# Reshaping an antibody against a ParE toxin

The target is Toxin ParE1/3/4 from Methylobacteriaceae, possibly a single domain of it. The antibody's site runs along a helix from His31 to Glu45, through a loop from Arg46 to Met49, and onto neighbouring strands and loops bearing Tyr63, Arg66 and Glu74.

Target sequence: MTIRTTRRANLDLIEIYMSGAVKFGNAHAEHYYAGLKTLLALLEERPQMARLRDEFVRPVRLYPYRAHVVAYIEQADGILIVRVLHGRQNWARHLT

Starting antibody Fv: VH: EVQLLQSGAELVRPGALVKLSCKASGFTLGVTLIHWVKQRPEQGLEWFGWIALEYGITIYDPKFQGKASITADTSSNTAYLQLSSLTSEDTAVYYCAGYVLKSPKYDYWGQGTSVTVSS VL: DVLMTQTPLSLPVSLGDQASISCRSSQSLLLSDGTNYLEWYLQKPGQSPKLLIYKGSNRASGVPDRFSGSGSGTDFTLKISRVEAEDLGVYYCFQGSPLPFTFGGGTKLEIK

The two are predicted to dock like this:
Amino acid sequence: MTIRTTRRANLDLIEIYMSGAVKFGNAHAEHYYAGLKTLLALLEERPQMARLRDEFVRPVRLYPYRAHVVAYIEQADGILIVRVLHGRQNWARHLT
Amino acid sequence: EVQLLQSGAELVRPGALVKLSCKASGFTLGVTLIHWVKQRPEQGLEWFGWIALEYGITIYDPKFQGKASITADTSSNTAYLQLSSLTSEDTAVYYCAGYVLKSPKYDYWGQGTSVTVSS
Amino acid sequence: DVLMTQTPLSLPVSLGDQASISCRSSQSLLLSDGTNYLEWYLQKPGQSPKLLIYKGSNRASGVPDRFSGSGSGTDFTLKISRVEAEDLGVYYCFQGSPLPFTFGGGTKLEIK
């Protein structure tokens, strides 16, 4: 089982870490990111934990983590993280 | 030796609040997840949430989210279950069960905590 | 919620008999990698539950090979080839994907 990220998801993750480090310090950012990685491992083990949302252009699973939401899809050999966005963003606009 | 030690039995009145504990010891393999499972008298098992002890990630059955609050104290390696607004429906044995990510062949269970709600 | 239905509710046996317990889920437990997130537990009288089978057919650590799990999708079976006194208690199936995770209603294995 493998966790993959899209290019956009990787940029999302970098922005989350950098913004957190600037605003709250490196220790906060490291702890926030470590928890996010744990959640991704949980989703990899149980990829159907979040229900499949088909109201977007492409079906996707959404799972909340603190101020953010992880958007991912199940694959035969793991999961693909499509985006990681702030919980109040316009998801339809970002999941095209 | 990996152990989960739960707090003692509780006898409480309706409307009260109770906080149960589950102390994990002997875990050497990384992130520890603690499930919470309810067993009413003469009934089956009901999962209602879990927590990752180190990072405080919680996942709930939505039916329990207003009833149960799951927290953790990483310094004492202890998970807590708080039950509020108790009714007779909350009379049960409450188990904690431990899991290490990517180690599905092992499970660890506390001995259970009996909660009795009586007027 | 995924409904987990076990049959029978009670299974009286003689020691040495083969036992078979059924669990059916209201939706498929088959994951994209071809595995099923289905577990079997035994709860002996006065004790906590213990894992027997994970991912449908894999024995947990320390579980004797007389226990076997089979099935896929929505139909699962636990078999005990030769029942011993230590096997008596209540057996539960459990699904661990999707949320909320759910147990079956239990099957009591008891002496005739």
């Amino acid at each position: 089982m493998t966790i993959r990220t899209t290019r956009r998801a990787n940029l999302d993750l970098i922005e989350i870490y950098m913004s957190g480090a600037v605003k709250f310090g490196n220790a906060h950012a490291e702890h926030y990111y470590a928890g996010l990685k744990t959640l991704l491992a949980l989703l990899e083990e149980r990829p159907q934990m979040a229900r499949l949302r088909d109201e977007f252009v492409r079906p996707v699973r959404l799972y909340p983590y603190r101020a953010h939401v992880v958007a991912y899809i199940e694959q035969a050999d793991g999961i693909l993280i499509v985006r990681v966005l702030h919980g109040r963003q316009n998801w339809a606009r970002h999941l095209t | 030796e990996v152990q989960l030690l739960q707090s003692g039995a509780e006898l409480v009145r309706p409307g009260a609040l109770v906080k149960l504990s589950c102390k994990a010891s002997g875990f050497t393999l990384g992130v520890t997840l603690i499930h919470w499972v309810k067993q009413r008298p003469e009934q089956g098992l009901e999962w209602f949430g879990w927590i990752a002890l180190e990072y405080g990630i919680t996942i709930y059955d939505p039916k329990f989210q207003g009833k149960a609050s799951i927290t953790a104290d990483t310094s004492s390696n202890t998970a807590y279950l708080q039950l509020s607004s108790l009714t007779s429906e909350d009379t049960a044995v409450y188990y904690c069960a431990g899991y290490v990510l990517k180690s599905p062949k092992y499970d660890y269970w506390g001995q259970g905590t009996s909660v009795t709600v009586s007027s | 919620d995924v409904l987990m239905t076990q049959t029978p509710l009670s299974l009286p046996v003689s020691l040495g008999d083969q036992a078979s317990i059924s669990c059916r889920s209201s939706q498929s437990l088959l994951l994209s990698d071809g595995t099923n997130y289905l577990e079997w537990y035994l709860q002996k009288p006065g004790q906590s539950p213990k894992l027997l089978i994970y991912k449908g057919s894999n024995r947990a650590s320390g579980v004797p090979d007389r226990f076997s799990g089979s099935g896929s999708g929505t139909d699962f079976t636990l078999k005990i080839s030769r029942v011993e006194a230590e096997d008596l208690g209540v057996y539960y199936c459990f699904q661990g994907s999707p949320l909320p995770f759910t147990f079956g209603g239990g099957t009591k294995l008891e002496i005739k």

HC and LC mark the antibody's heavy and light chains, each numbered sequentially, and residues without either label belong to the target. All structures and binding effects here are computed estimates that experiments would have to confirm.

## The helix and the loop beyond it

Q: Should HC L33F and Y99I, with LC S97G and P98S, go into an affinity-maturation round?

A: No; they are predicted to undermine binding badly relative to the starting design. Originally, HC Leu33 rests on Leu42, HC Tyr99 hydrogen-bonds to Glu45, LC Ser97 bonds to the Gln48 backbone, and LC Pro98 grazes the target. The variant has no reliable docked structure, so no single replacement can be blamed.

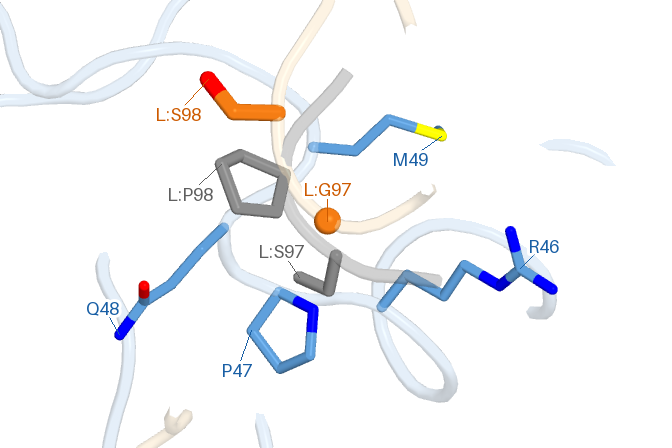
LC S97G and P98S beside target Arg46 to Met49, with old side chains gray, new ones orange and target residues blue. Each close-up shows one of several predicted models, with close polar atoms joined by dashes; the discussion ignores those that don't recur across predictions.

Q: Might the HC I57V variant be expected to bind more poorly?

A: No; it should bind better, and becomes the best design so far. In HC CDR2, valine keeps isoleucine's packing on Gly35, Thr38 and Leu39 but no longer reaches Tyr65, while HC Tyr55 loses Thr38. These losses don't explain the gain, though a smaller side chain may sit more comfortably against the helix.

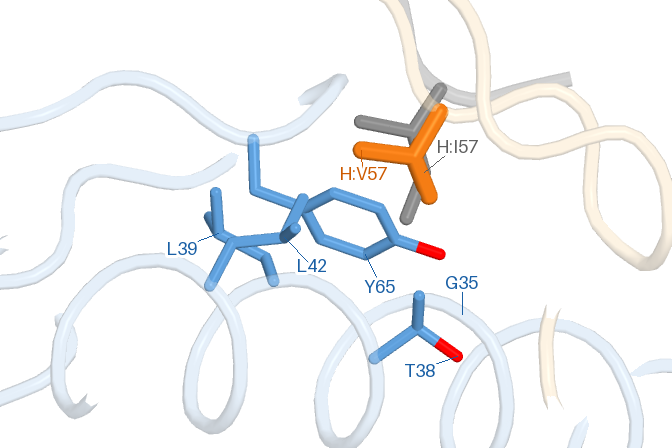
HC I57V beside target Gly35, Thr38, Leu39 and Tyr65.

## The CDR3 loops

Q: Do HC Y99F and L101E, with LC L99T, bring about stronger binding?

A: No, predicted binding weakens sharply, and no convincing complex emerges. Phenylalanine lacks the hydroxyl that HC Tyr99 offers Glu45. Glutamate puts a negative charge where HC Leu101 lies against Ala41, Leu42 and the acidic Glu45, and threonine shortens LC Leu99, which covers Met49. Any of these could hurt.

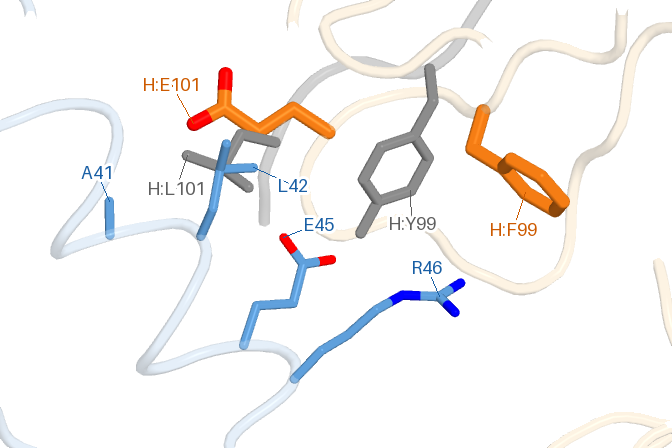
HC L101E and Y99F near target Ala41, Leu42, Glu45 and Arg46.

Q: How about HC Y99N and L101M, with LC L99K? Worth it?

A: Probably not; binding is predicted to fall steeply, again without a dependable pose. Methionine keeps HC position 101 hydrophobic, but asparagine may be too short to reach Glu45, and lysine brings a charge to the greasy Met49 contact.

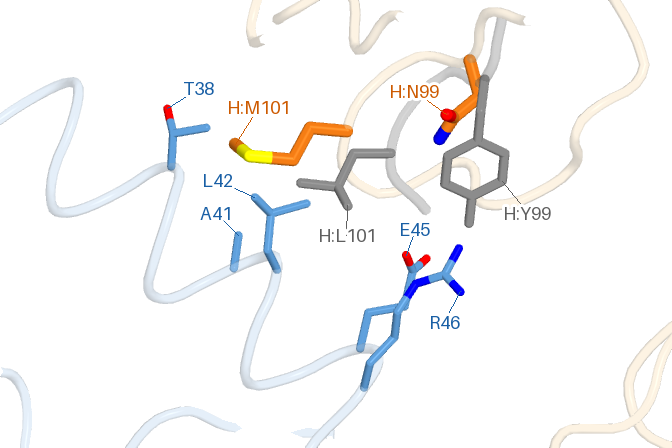
HC L101M and Y99N, laid onto the earlier design's pose, near target Ala41, Leu42 and Glu45.

## The CDR1 loops, Leu42 and Arg46

Q: Is the variant with HC L29S, HC L33V and LC Y37F a stronger binder than the best design so far?

A: No, it is predicted to be about equivalent, and is not kept. HC position 29 makes no lasting contact either way, and HC Val33 only brushes Leu42. LC Phe37 still lies against Arg46 but loses tyrosine's hydrogen bond. HC Tyr99 picks up a bond to Arg46, perhaps compensating, while HC Lys102 drops its backbone bond to Glu45.

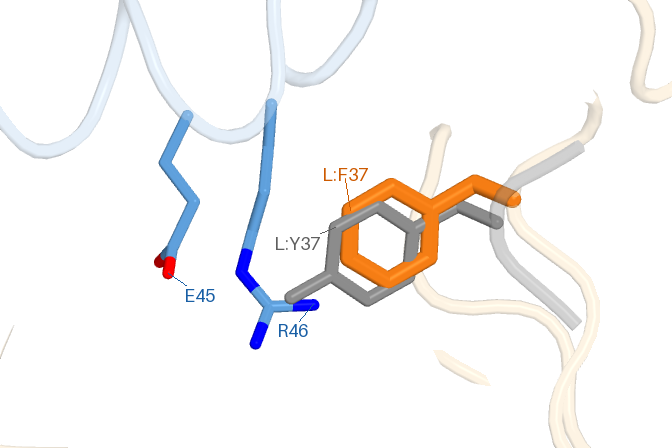
LC Y37F beside target Glu45 and Arg46.

Q: Does the HC L33Y variant bind less or more avidly than the best design so far?

A: Less avidly, by prediction. Tyrosine packs on Leu42 as leucine does, but HC Val57 loses contact with Thr38. A bulky ring may crowd this spot, which would also fit the result for the combination containing HC L33F.

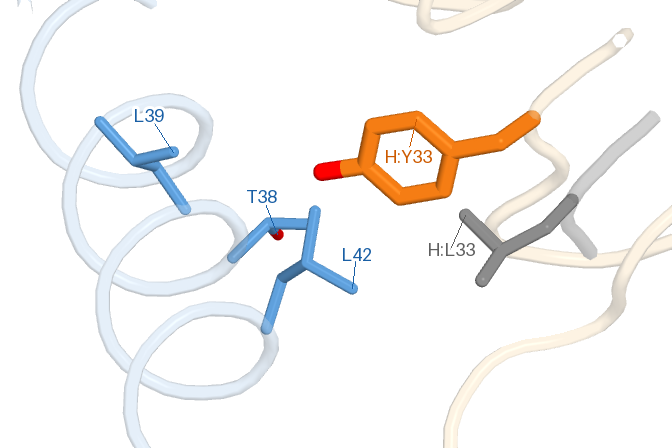
HC L33Y beside target Thr38, Leu39 and Leu42.

Q: Should LC D33R, Y37H and P98I go into affinity maturation?

A: Yes; they are predicted to boost binding, and all are carried forward. LC Asp33 hardly meets the target, whereas arginine forms a salt bridge with Glu44, bonds to its backbone, and lies against Met1 and Pro47. A long, positive side chain suits this acidic helix end and plausibly contributes, though it is not tested alone.

LC His37 stays against Arg46 but now hydrogen-bonds to the Glu45 backbone instead, and LC Ile98 remains peripheral. HC Ile59 takes over packing on Leu42 from HC Leu33, and HC Val57 loses Thr38.

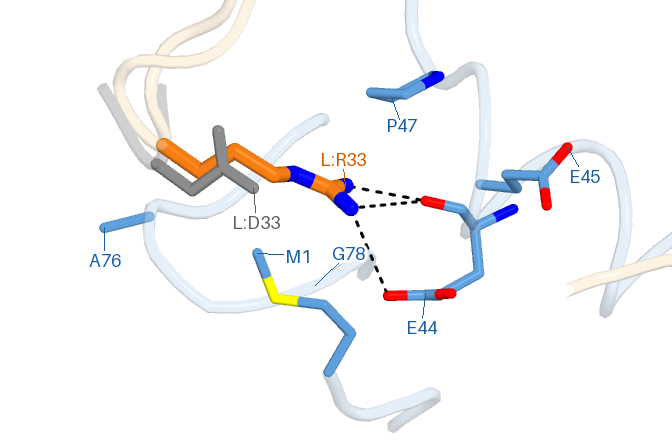
LC D33R near target Met1, Glu44, Glu45 and Pro47.

## Across the site, from Ala34 to Met49

Q: Might HC Y55L and L101A, with LC L30N and S97P, be expected to bind more poorly?

A: Yes, far poorer binding is expected, and the pose becomes uncertain. The HC replacements shrink side chains resting on the helix, at Ala34 and around Leu42. LC Leu30 only skims Gln48, but LC Ser97 shares a backbone hydrogen bond with Met49. Proline, rigid and lacking an amide hydrogen, could disturb that pairing.

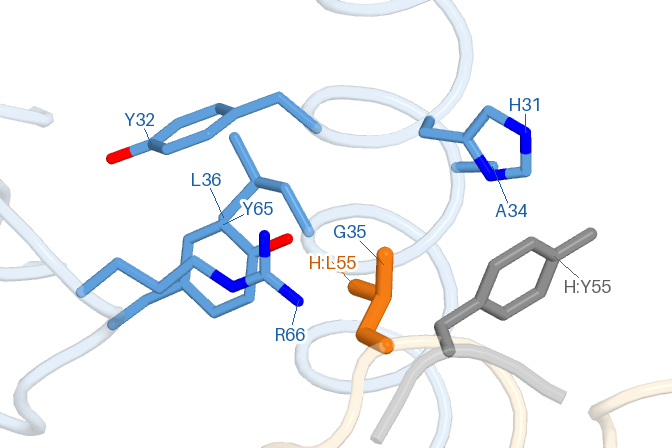
HC Y55L, laid onto the earlier design's pose, near target His31, Ala34, Gly35 and Arg66.

Q: Do HC L33V and V100L, with LC L31D and S97G, bring about stronger binding?

A: Yes, stronger binding is predicted, making this the best design so far. The replaced positions don't reveal why. HC position 33 still grazes Leu42, and HC position 100 has no stable contact. LC Gly97 retains the backbone bond to Met49. LC Asp31 packs on Pro47 and Gln48 like leucine, despite bringing a like charge near Glu74.

The benefit may lie in small shifts elsewhere: HC Val57 gains Leu39, HC Tyr99 bonds to Arg46, and LC Arg33 bonds to the Glu45 backbone. Meanwhile, HC Lys102 and LC His37 lose their bonds to Glu45, and HC Ile59 leaves Leu42.

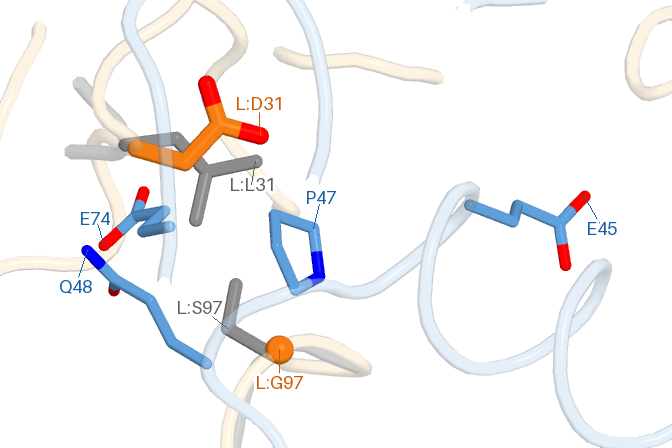
LC L31D and S97G near target Pro47, Gln48 and Glu74.

Q: What about HC G56Y and L101N, with LC L99W? Worth it?

A: Probably not; a large drop in binding is predicted, with no trustworthy complex. Tyrosine adds bulk where HC Gly56 skirts Arg66, and asparagine makes HC Leu101's hydrophobic contact polar. Tryptophan may be too big where LC Leu99 fits against Met49 and Tyr63. Their separate effects are unknown.

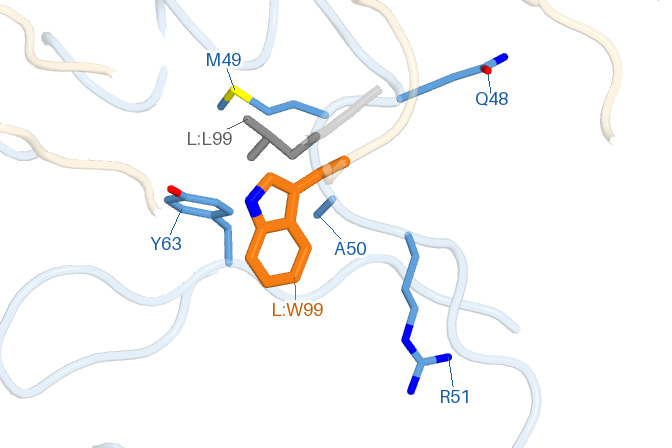
LC L99W near target Gln48, Met49 and Tyr63.

## The light chain around Arg46

Q: Is the LC H37T variant a stronger binder than the best design so far?

A: No, it is modelled as weaker. Histidine touches Glu45, Arg46 and Pro47 only lightly, but threonine makes no consistent contact, and HC Leu101 comes off Leu42. Since tyrosine, phenylalanine and histidine all appear tolerated, a ring here may help support the surrounding interface.

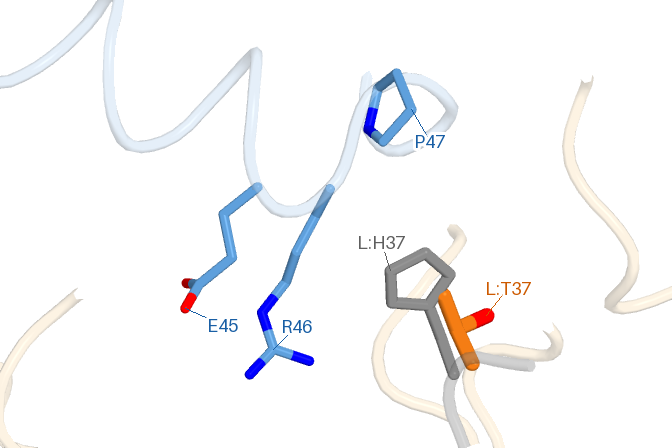
LC H37T beside target Glu45, Arg46 and Pro47.

Q: Would the LC F101Q variant bind less or more avidly?

A: Less avidly, according to the prediction. In LC CDR3, phenylalanine packs on Arg46 and Met49, while glutamine scarcely reaches Arg46. HC Lys102 also loses its salt bridge to Glu44. New contacts, including an LC Glu39 salt bridge to Arg46 and an HC Thr58 backbone bond to Tyr63, apparently cannot make up for the ring's broad, nonpolar face.

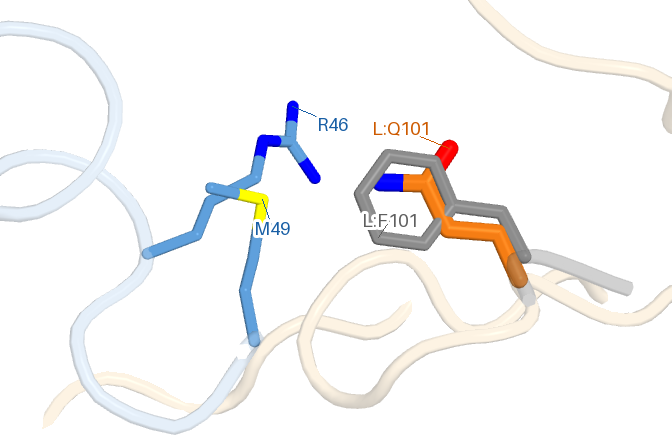
LC F101Q beside target Arg46 and Met49.

## LC CDR1 and the acidic residues

Q: Should HC A52I and Y99F, with LC L30P and D31A, go into affinity maturation?

A: No; they are predicted to weaken binding greatly. HC Ile52 presses closer to Thr38 and Leu42, and LC Pro30 to Gln48. However, HC Phe99 loses tyrosine's bonds to Glu45 and Arg46, and LC Ala31 leaves Pro47 and Gln48. Packing on Met49 by HC Trp50 and on Ala41 by HC Leu101 also goes. These losses probably outweigh the gains.

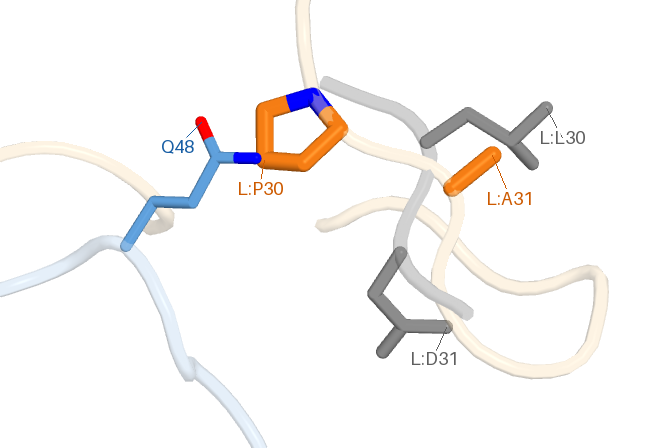
LC D31A and L30P near target Gln48, with the old binder laid onto the new pose.

Q: Might HC Y55V, with LC R33S and G97K, be expected to bind more poorly?

A: Yes, much poorer binding is expected. LC Ser33 gives up arginine's salt bridge to Glu44 and its bonds to the helix backbone, a likely contributor. HC Val55 keeps the backbone bond to Arg66 but loses Ala34. LC Lys97 adds a hydrogen bond to Gln48, yet LC Asp31 loses its packing and LC Leu99 its backbone bond to Met49.

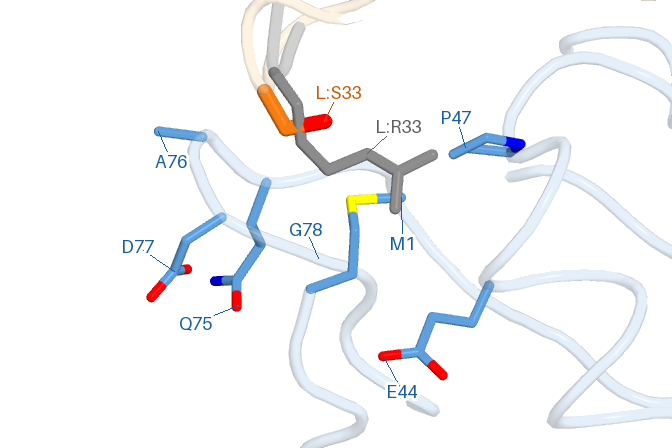
LC R33S near target Met1, Glu44, Pro47 and Asp77.

Q: Does HC Y99D, with LC L30A, D31E and S32D, bring about stronger binding?

A: No, computed binding weakens. HC Asp99 forms a salt bridge with Arg46 but abandons Glu45. LC Ala30 gains a backbone bond to Gln48, and LC Glu31 behaves much like aspartate. LC Asp32 trades serine's side-chain hydrogen bond to Glu74 for a second negative charge nearby, which probably repels it. Elsewhere, LC Lys55 gains a salt bridge to Glu45 while HC Lys102 loses its own to Glu44.

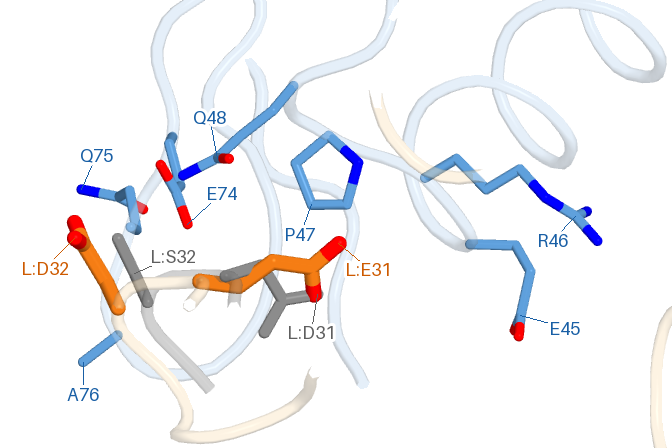
LC D31E and S32D near target Pro47, Gln48 and Glu74.

## What this surface asks of a binder

The best design overall carries HC L33V, I57V and V100L, with LC L31D, D33R, Y37H, S97G and P98I. It has a confidently modelled interface and is predicted to bind far better than the start.

Final antibody Fv: VH: EVQLLQSGAELVRPGALVKLSCKASGFTLGVTVIHWVKQRPEQGLEWFGWIALEYGVTIYDPKFQGKASITADTSSNTAYLQLSSLTSEDTAVYYCAGYLLKSPKYDYWGQGTSVTVSS VL: DVLMTQTPLSLPVSLGDQASISCRSSQSLLDSRGTNHLEWYLQKPGQSPKLLIYKGSNRASGVPDRFSGSGSGTDFTLKISRVEAEDLGVYYCFQGGILPFTFGGGTKLEIK

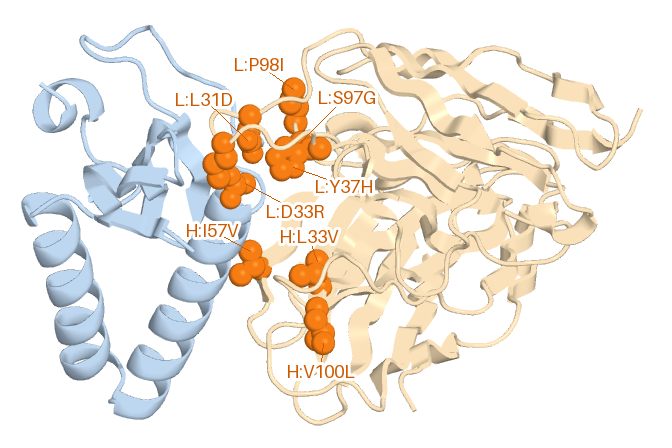
The final complex, with the target pale blue, the binder pale orange and side chains that differ from the start as orange spheres.

Along the helix, the predictions favor hydrophobic packing: valine at HC 57, leucine at HC 101, and the retained HC Trp50 and Tyr55. At its acidic end, they favor positive LC Arg33 and HC Lys102 facing Glu44, with HC Tyr99 bonding to both Glu45 and Arg46. Around Arg46 and Met49, they favor rings at LC 37 and 101, leucine at LC 99, and a small LC 97 residue that pairs with the target backbone.

Single replacements argue against tyrosine at HC 33 and against removing either LC ring. More tentatively, avoid further negative charge near Glu74, where LC Ser32 supplies a hydrogen bond. Every variant altering HC Tyr99, HC Leu101 or LC Leu99 is predicted to bind worse, though none of these positions is tested alone.